Q: Which surface of the target, UPF0125 protein H0V78_13370 from Burkholderiales bacterium, does the starting binder cover?
The target's sequence is: MRRPNEALITVEIVYATVDAQTLIAMQVEARTTAAQAIAQCGILRQHPEIAKADIGIFGRPVRSDTVLRDHDRIEIYRPLINDPKHQRQSRARSSLKR
The starting binder, a nanobody, is: QVQLVESGGGSVQAGGSLRLSCAASGSISSFSVLAWFRQAPGKGREGVAVIFGRTYYADAVKGRFTISQDNAKNTLYLQMNSLKPEDTAMYYCAAAANVRQIIYERLEEKMEYWGQGTQVTVSS

The predicted pose of the binder on its target:
């Protein structure tokens, strides 16, 4: 039998747009995947374009079904658009951080 | 129902240290988020440090300030070292229960309980 508080981990989700950065911290159950955390945090409602976006953890691309570890930061990459010169851009990250 | 009361503010020369305390009337361990905010004259209130599973700090205070809690004393602390004149502000403690998610840029929107504040003044 799984106890709820024994199974919780803290993870972060970051998504940078041209004008702003969205940085979310959340508590999720152990064995939560990256896709599940993204769905639970509500960011898809505000940014539906990221539904099929590539994601990374600490700078490494990962699959959306990757099981998260405590302290993981999910990095959502801006989707490429039909612009052959387009490169991903990110704003400098700043916020309350350890 | 929950009351938060800050103490430990005062005047100090640049380079000095202060420790702020925030006494809670209820069990501090029941809150899922505990934070310090500050408001300088003529500016909006901003998050300084937060405990939400882990500790997080504003870039301006990282490495100089330390947030901590003592559950036995129902007290939240902010240790402030290497103080600068730009740290001059009214400092507030804040807390909320049953928060499972925060957005750092909008942390203030999640807070349920606020102290009345304690003034910190840093002279050059």

A: It covers mainly two strands of the target, residues 8 to 12 and 21 to 27, with a nearby helix around Cys41, a loop at His71 and the tail near Arg98. Residues are numbered sequentially along each chain. The binder's CDR3 runs beside the second strand, where its Arg100, Ile102 and Tyr104 share backbone-to-backbone hydrogen bonds with the target's Gln27, Ala25 and Leu23. Its CDR2 adds Phe52, Arg54 and Tyr56. The surface is mixed: small or greasy residues such as Ala25 and Met26 lie near acidic Glu12. Everything here is computed, not measured: a model generated the interfaces, and the binding effects were predicted from them.

Q: Start in CDR3 with Y104G. Tyr104 hydrogen-bonds to the target's Glu12, pairs backbone to backbone with Leu23, and lies against Leu23 and Ala25. How does the swap change binding?

A: It is predicted to erode binding, so the starting design stays the reference. Gly104 keeps only slight contact with the target's Leu23, Ser95 and Leu96. Glycine has no side chain to replace the lost contacts, which probably explains the drop.

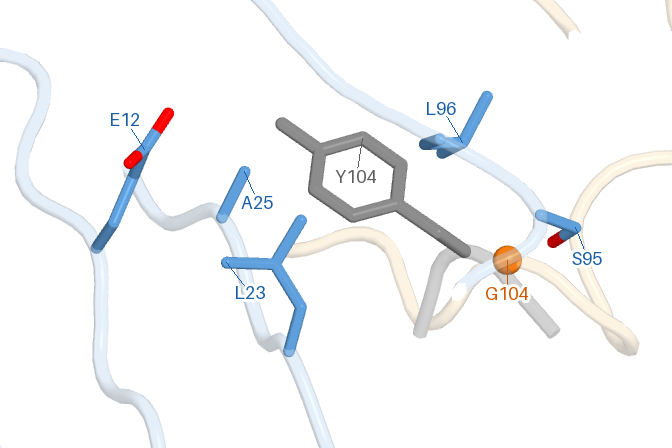
Y104G in close-up, with the old side chain gray, the new residue orange and the target's Glu12, Leu23, Ala25, Ser95 and Leu96 blue. Dashes in these pictures mark polar contacts in a single prediction; the discussion ignores those that don't recur across predictions.

Q: Next, two CDR2 swaps together, F52G + Y56M. Phe52 covers the target's Ala25, Met26 and Gln27; Tyr56 hydrogen-bonds to Glu12 and rests on Glu12 and Lys97. Does predicted binding rise?

A: No, it falls, and by a large margin; the reference is unchanged. The model no longer places either new residue with confidence, so there are no new contacts to read. Two aromatic side chains disappear at once, a likely cause, but the pair cannot show which loss matters more.

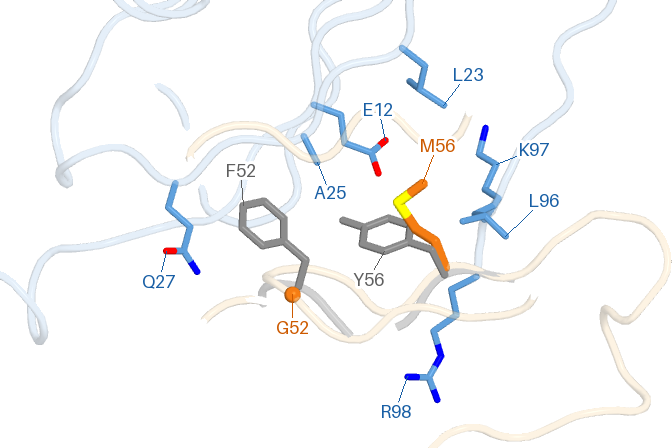
F52G + Y56M laid onto the earlier design's pose, near the target's Glu12, Leu23, Ala25, Gln27, Leu96, Lys97 and Arg98.

Q: Now Q101T in CDR3. Gln101 sits against the target's Ile24, Met26 and Cys41, and its side chain hydrogen-bonds to the backbone of Cys41. Does this design outperform the reference?

A: No, the two are predicted to perform alike, and the reference stays. Thr101 has only light contact with Ile24, Ala25 and Met26, and Tyr56 loses its hydrogen bond to Glu12. The binder's Ile103 now rests on the target's Ile24, which may offset part of the loss.

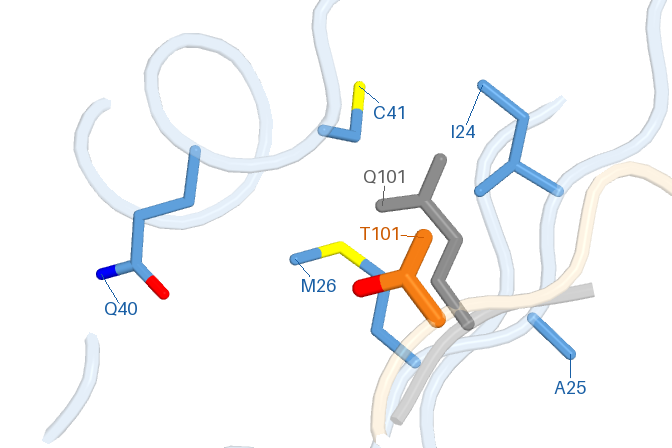
Q101T beside the target's Ile24, Ala25, Met26, Gln40 and Cys41.

Q: T55V is in CDR2, where Thr55 just grazes the target's Arg98. Would one anticipate weaker binding than the reference?

A: No, comparable binding is predicted, and the reference stays. Val55 grazes Arg98 in the same way. Threonine and valine are close in size, and with so little contact at stake, the change in polarity probably has little to act on.

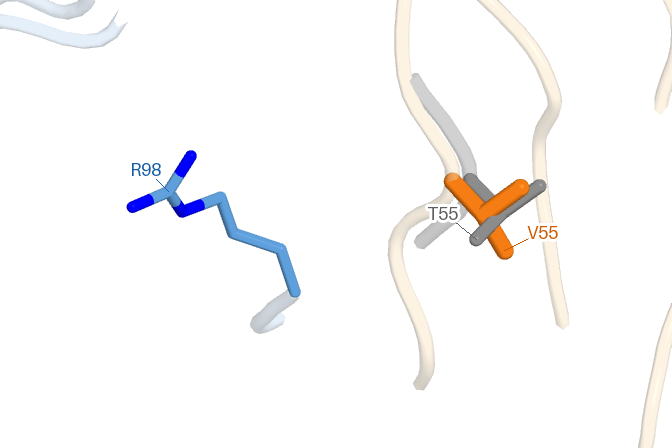
T55V beside the target's Arg98.

Q: Compare F52W + R54N with the reference. In CDR2, Phe52 covers the target's Ala25, Met26 and Gln27, while Arg54 hydrogen-bonds to His71 and lies against it. Which is predicted to bind more tightly?

A: The reference does, by a wide margin, and it remains in place. Neither Trp52 nor Asn54 settles into a position the model trusts. Tryptophan is bulkier than phenylalanine and asparagine is shorter than arginine, so either change could disturb the fit; the contacts do not say which one does.

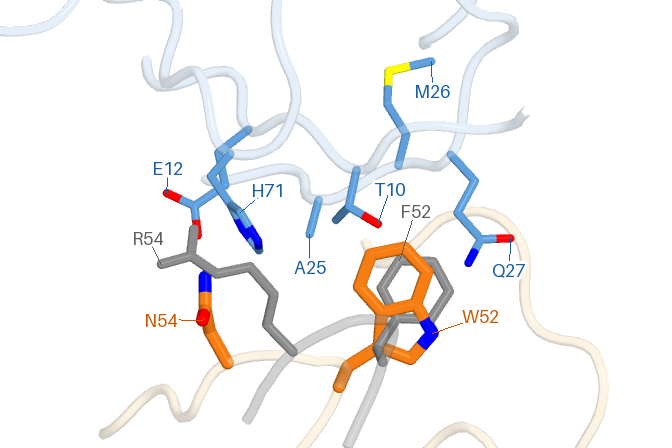
F52W + R54N beside the target's Thr10, Glu12, Ala25, Met26, Gln27 and His71.

Q: Arg54 changes again in R54T + A58L, still in CDR2. Arg54 has its hydrogen bond and packing at the target's His71; Ala58 only brushes Ser95, Leu96 and Lys97. Harmful or helpful?

A: Neither, by prediction, so the reference holds. Thr54 still rests on His71 but without the hydrogen bond, Leu58 has no lasting contact, and Tyr56 loses its bond to Glu12. The level result suggests that the hydrogen bond to His71 is not essential, though a gain from one swap could be hiding a loss from the other.

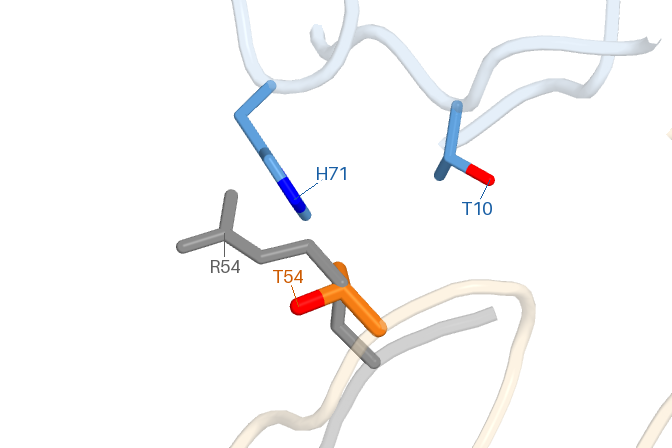
R54T, from the R54T + A58L design, beside the target's Thr10 and His71.

Q: I102N is in the middle of CDR3. Ile102 pairs backbone to backbone with the target's Ala25 and lays its side chain on it. How does the swap change binding?

A: It is predicted to erode binding severely, and the reference stays. Asn102 has no trusted position at the interface. A polar side chain replaces a greasy one against alanine, which is probably a poor match.

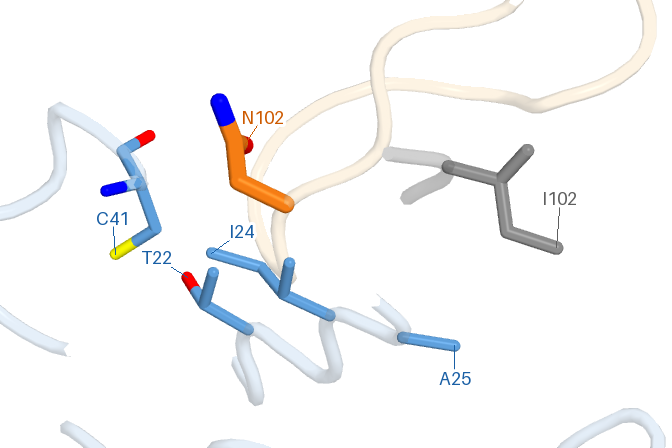
I102N laid onto the earlier design's pose, near the target's Thr22, Ile24, Ala25 and Cys41.

Q: D59Y is at the edge of CDR2, where Asp59 lightly touches the target's Ser94 and Ser95. Does predicted binding rise?

A: No, it stays flat, and the reference is kept. Tyr59 makes no steady contact with the target. A larger aromatic side chain seems to gain nothing here, probably because it finds no partner.

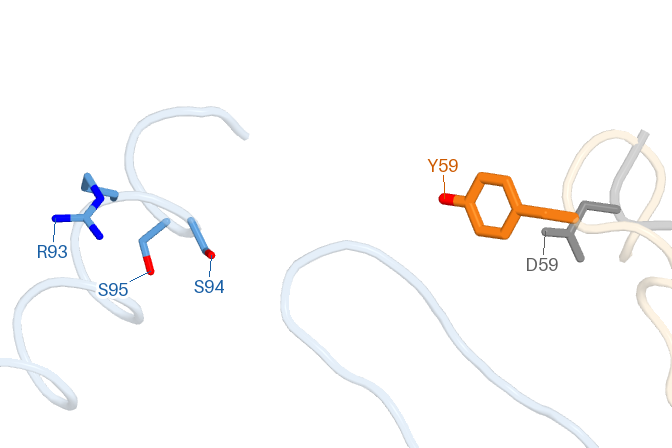
D59Y beside the target's Arg93, Ser94 and Ser95.

Q: Y104N returns to the CDR3 position that has already been tried as glycine. Tyr104 bonds to the target's Glu12, pairs with the Leu23 backbone, and rests on Leu23 and Ala25. Does this design outperform the reference?

A: No, they are predicted to perform alike, and the reference stays. Asn104 keeps the backbone pairing and the packing on Leu23, and its side chain hydrogen-bonds to the backbone of Gln21 and Leu23. Ile103 also comes to rest on Ile24. Unlike glycine, asparagine has a polar side chain that can form new bonds, which may make up for the lost ring.

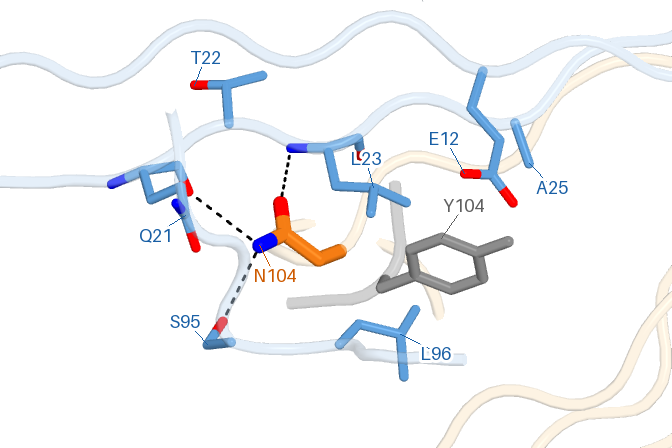
Y104N beside the target's Glu12, Gln21, Thr22, Leu23, Ala25, Ser95 and Leu96.

Q: T55A + R100K joins a CDR2 swap to a CDR3 swap. Thr55 grazes the target's Arg98, and Arg100 pairs backbone to backbone with Gln27. Would one anticipate weaker binding?

A: No, comparable binding is predicted, and the reference is unchanged. Ala55 loses its faint contact, while Lys100 keeps the backbone pairing with Gln27. Lysine also preserves arginine's positive charge, so little of substance seems to change.

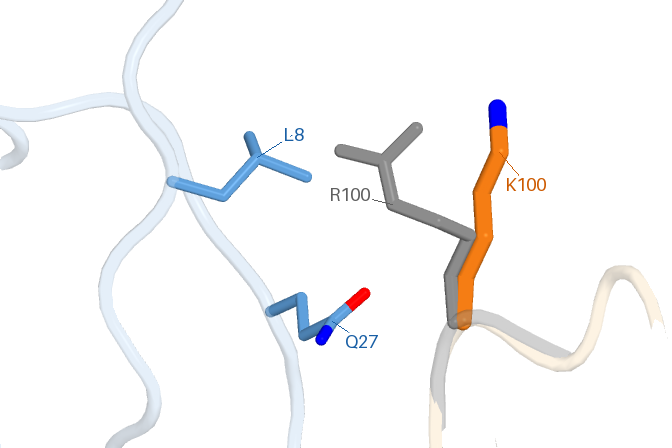
R100K, from the T55A + R100K design, beside the target's Leu8 and Gln27.

Q: Compare Y56D + Q101A with the reference. Tyr56 bonds to and rests on the target's Glu12 and also touches Lys97; Gln101 covers Ile24, Met26 and Cys41 and bonds to the backbone of Cys41. Which is predicted to bind more tightly?

A: The reference does, and it stays. Asp56 forms a salt bridge with the target's Arg98 but puts a second negative charge near Glu12, a likely source of repulsion. Ala101 keeps only its packing on Met26. Q101T alone came out level, but alanine is not threonine, so the blame cannot be assigned firmly.

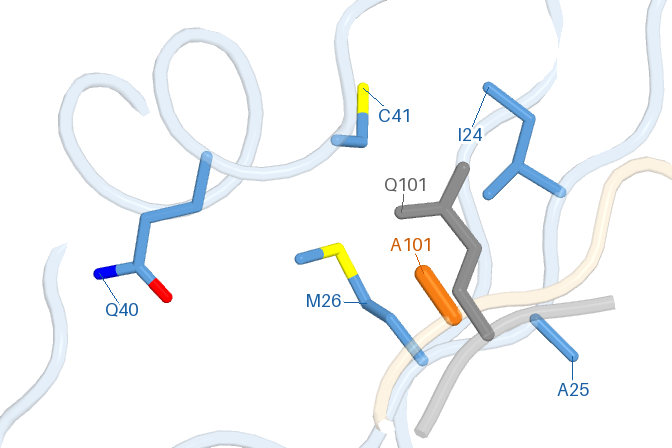
Q101A, from the Y56D + Q101A design, beside the target's Ile24, Ala25, Met26, Gln40 and Cys41.

Q: E105Q is near the end of CDR3, where Glu105 lightly touches the target's Gln21. Harmful or helpful?

A: Helpful, by prediction, so the design with Gln105 becomes the reference. The new side chain hydrogen-bonds to the backbone of the target's Gln21 and Leu23. Glutamine is almost the same size as glutamate but uncharged, which probably suits this stretch of strand better.

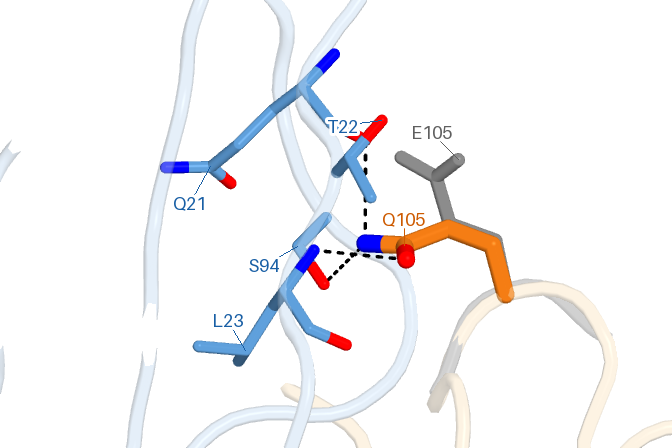
E105Q beside the target's Gln21, Thr22, Leu23 and Ser94.

Q: On that new reference, G53K changes CDR2. Gly53 lightly touches the target's Thr10 and Gln27. How does the swap change binding?

A: It is predicted to boost binding, and Lys53 joins Gln105 in the reference. Lys53 lies against both Thr10 and Gln27. The likely gain is reach: a long side chain covers surface that glycine leaves open.

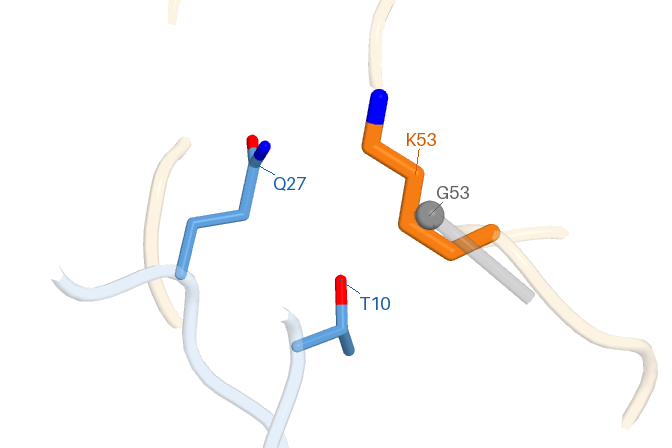
G53K beside the target's Thr10 and Gln27.

Q: I102K tests the middle of CDR3 again. Ile102 still pairs with the target's Ala25 and rests on it. Does predicted binding rise?

A: No, it falls by a large margin, and the reference stays. Like Asn102, Lys102 has no trusted position. A charged side chain in place of a greasy one probably suits Ala25 badly, in keeping with the asparagine result.

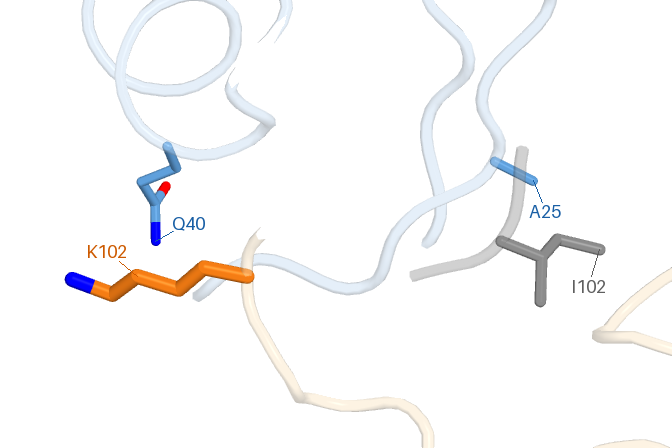
I102K laid onto the earlier design's pose, near the target's Ala25 and Gln40.

Q: R100I + I103L makes two CDR3 swaps. Arg100 pairs backbone to backbone with the target's Gln27, and Ile103 rests on Ile24. Does this design outperform the reference?

A: No, it is predicted to underperform, and the reference stays. Yet the listed contacts survive: Ile100 keeps the pairing and Leu103 still rests on Ile24. The contacts therefore do not explain the drop, and the pair alone does not locate it.

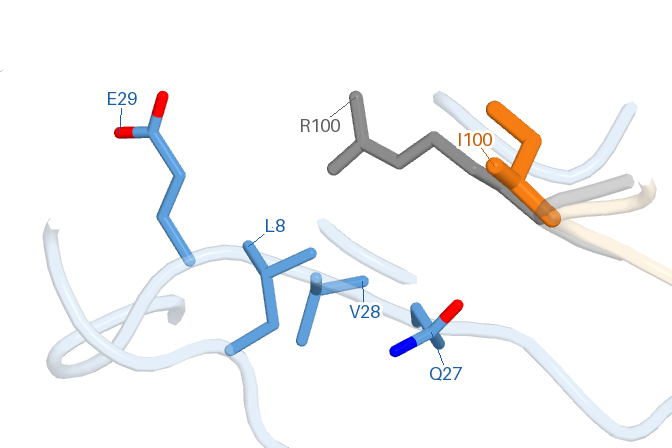
R100I, from the R100I + I103L design, beside the target's Leu8, Gln27, Val28 and Glu29.

Q: Then take R100I alone, with the same backbone pairing to the target's Gln27 at stake. Would one anticipate weaker binding?

A: No, comparable binding is predicted, and the reference stays. Ile100 keeps the pairing, so the arginine side chain seems dispensable. This also points to Leu103 as the source of the previous drop, at least when Ile100 is present.

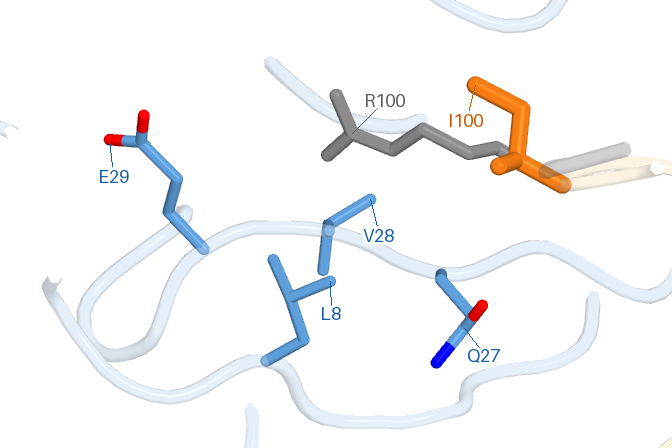
R100I alone beside the target's Leu8, Gln27, Val28 and Glu29.

Q: Compare Y56W + I103T with the reference, where Tyr56 bonds to and rests on the target's Glu12, and Ile103 rests on Ile24. Which is predicted to bind more tightly?

A: The Y56W + I103T design, which becomes the reference. Trp56 gives up Glu12 for a light touch on Leu23, while Thr103 still rests on Ile24. The contacts do not clearly explain the gain, and neither swap can claim it alone.

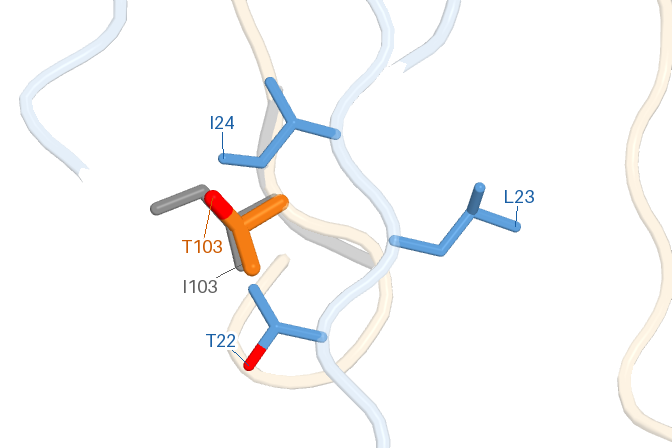
I103T, from the Y56W + I103T design, beside the target's Thr22, Leu23 and Ile24.

Q: On that reference, W56Y + Y104F restores tyrosine in CDR2 and alters CDR3. Trp56 lightly touches the target's Leu23; Tyr104 pairs with the Leu23 backbone and rests on Leu23 and Ala25. Harmful or helpful?

A: Helpful, by prediction, and this design becomes the reference. Tyr56 regains its hydrogen bond to Glu12 and rests on Glu12, Leu23 and Ala25. Phe104 keeps its backbone pairing and its packing on Leu23, while Ile102 still covers Ala25. Tyrosine's mix of ring and polar group probably suits position 56, but the two swaps share the credit.

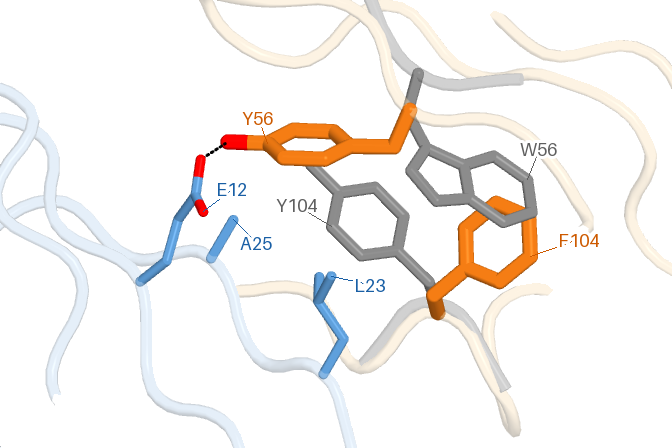
W56Y + Y104F beside the target's Glu12, Leu23 and Ala25.

Q: Which design finishes as the overall best?

A: The last one. It carries G53K, I103T, Y104F and E105Q, with Tyr56 as at the start, and is predicted to bind far better than the starting design. In its modelled interface, Arg54 also forms a salt bridge with the target's Glu12.
The final sequence is: QVQLVESGGGSVQAGGSLRLSCAASGSISSFSVLAWFRQAPGKGREGVAVIFKRTYYADAVKGRFTISQDNAKNTLYLQMNSLKPEDTAMYYCAAAANVRQITFQRLEEKMEYWGQGTQVTVSS

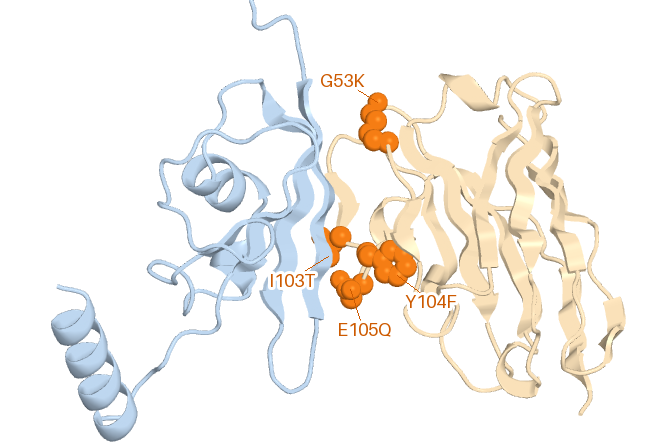
The whole final complex, with the target pale blue, the binder pale orange and the side chains that differ from the start shown as orange spheres.

Q: So what does this target want from a binder?

A: The predictions favor a CDR3 that pairs with the target's strand from Leu23 to Gln27. Position 102 needs a greasy side chain over Ala25; asparagine and lysine both fare very badly there. Position 104 needs a side chain of some kind: glycine loses, asparagine holds level, and phenylalanine is part of a winning pair. Glutamine is favored at 105, where it reaches the strand's backbone without glutamate's charge. Threonine at 103 looks good but was never tested alone, and leucine there looks risky. At 100 the backbone does the work, so lysine and isoleucine are both tolerated.

In CDR2, a long side chain such as lysine at 53 is favored over Thr10 and Gln27. An aromatic residue at 56 seems wise, with tyrosine able to bond to Glu12; avoid adding negative charge beside that residue. Keeping Phe52 is the cautious choice, since both designs that replace it fall far, though each also carries another swap. Positions 55 and 59, at the edge of the interface, offer little in the swaps tried.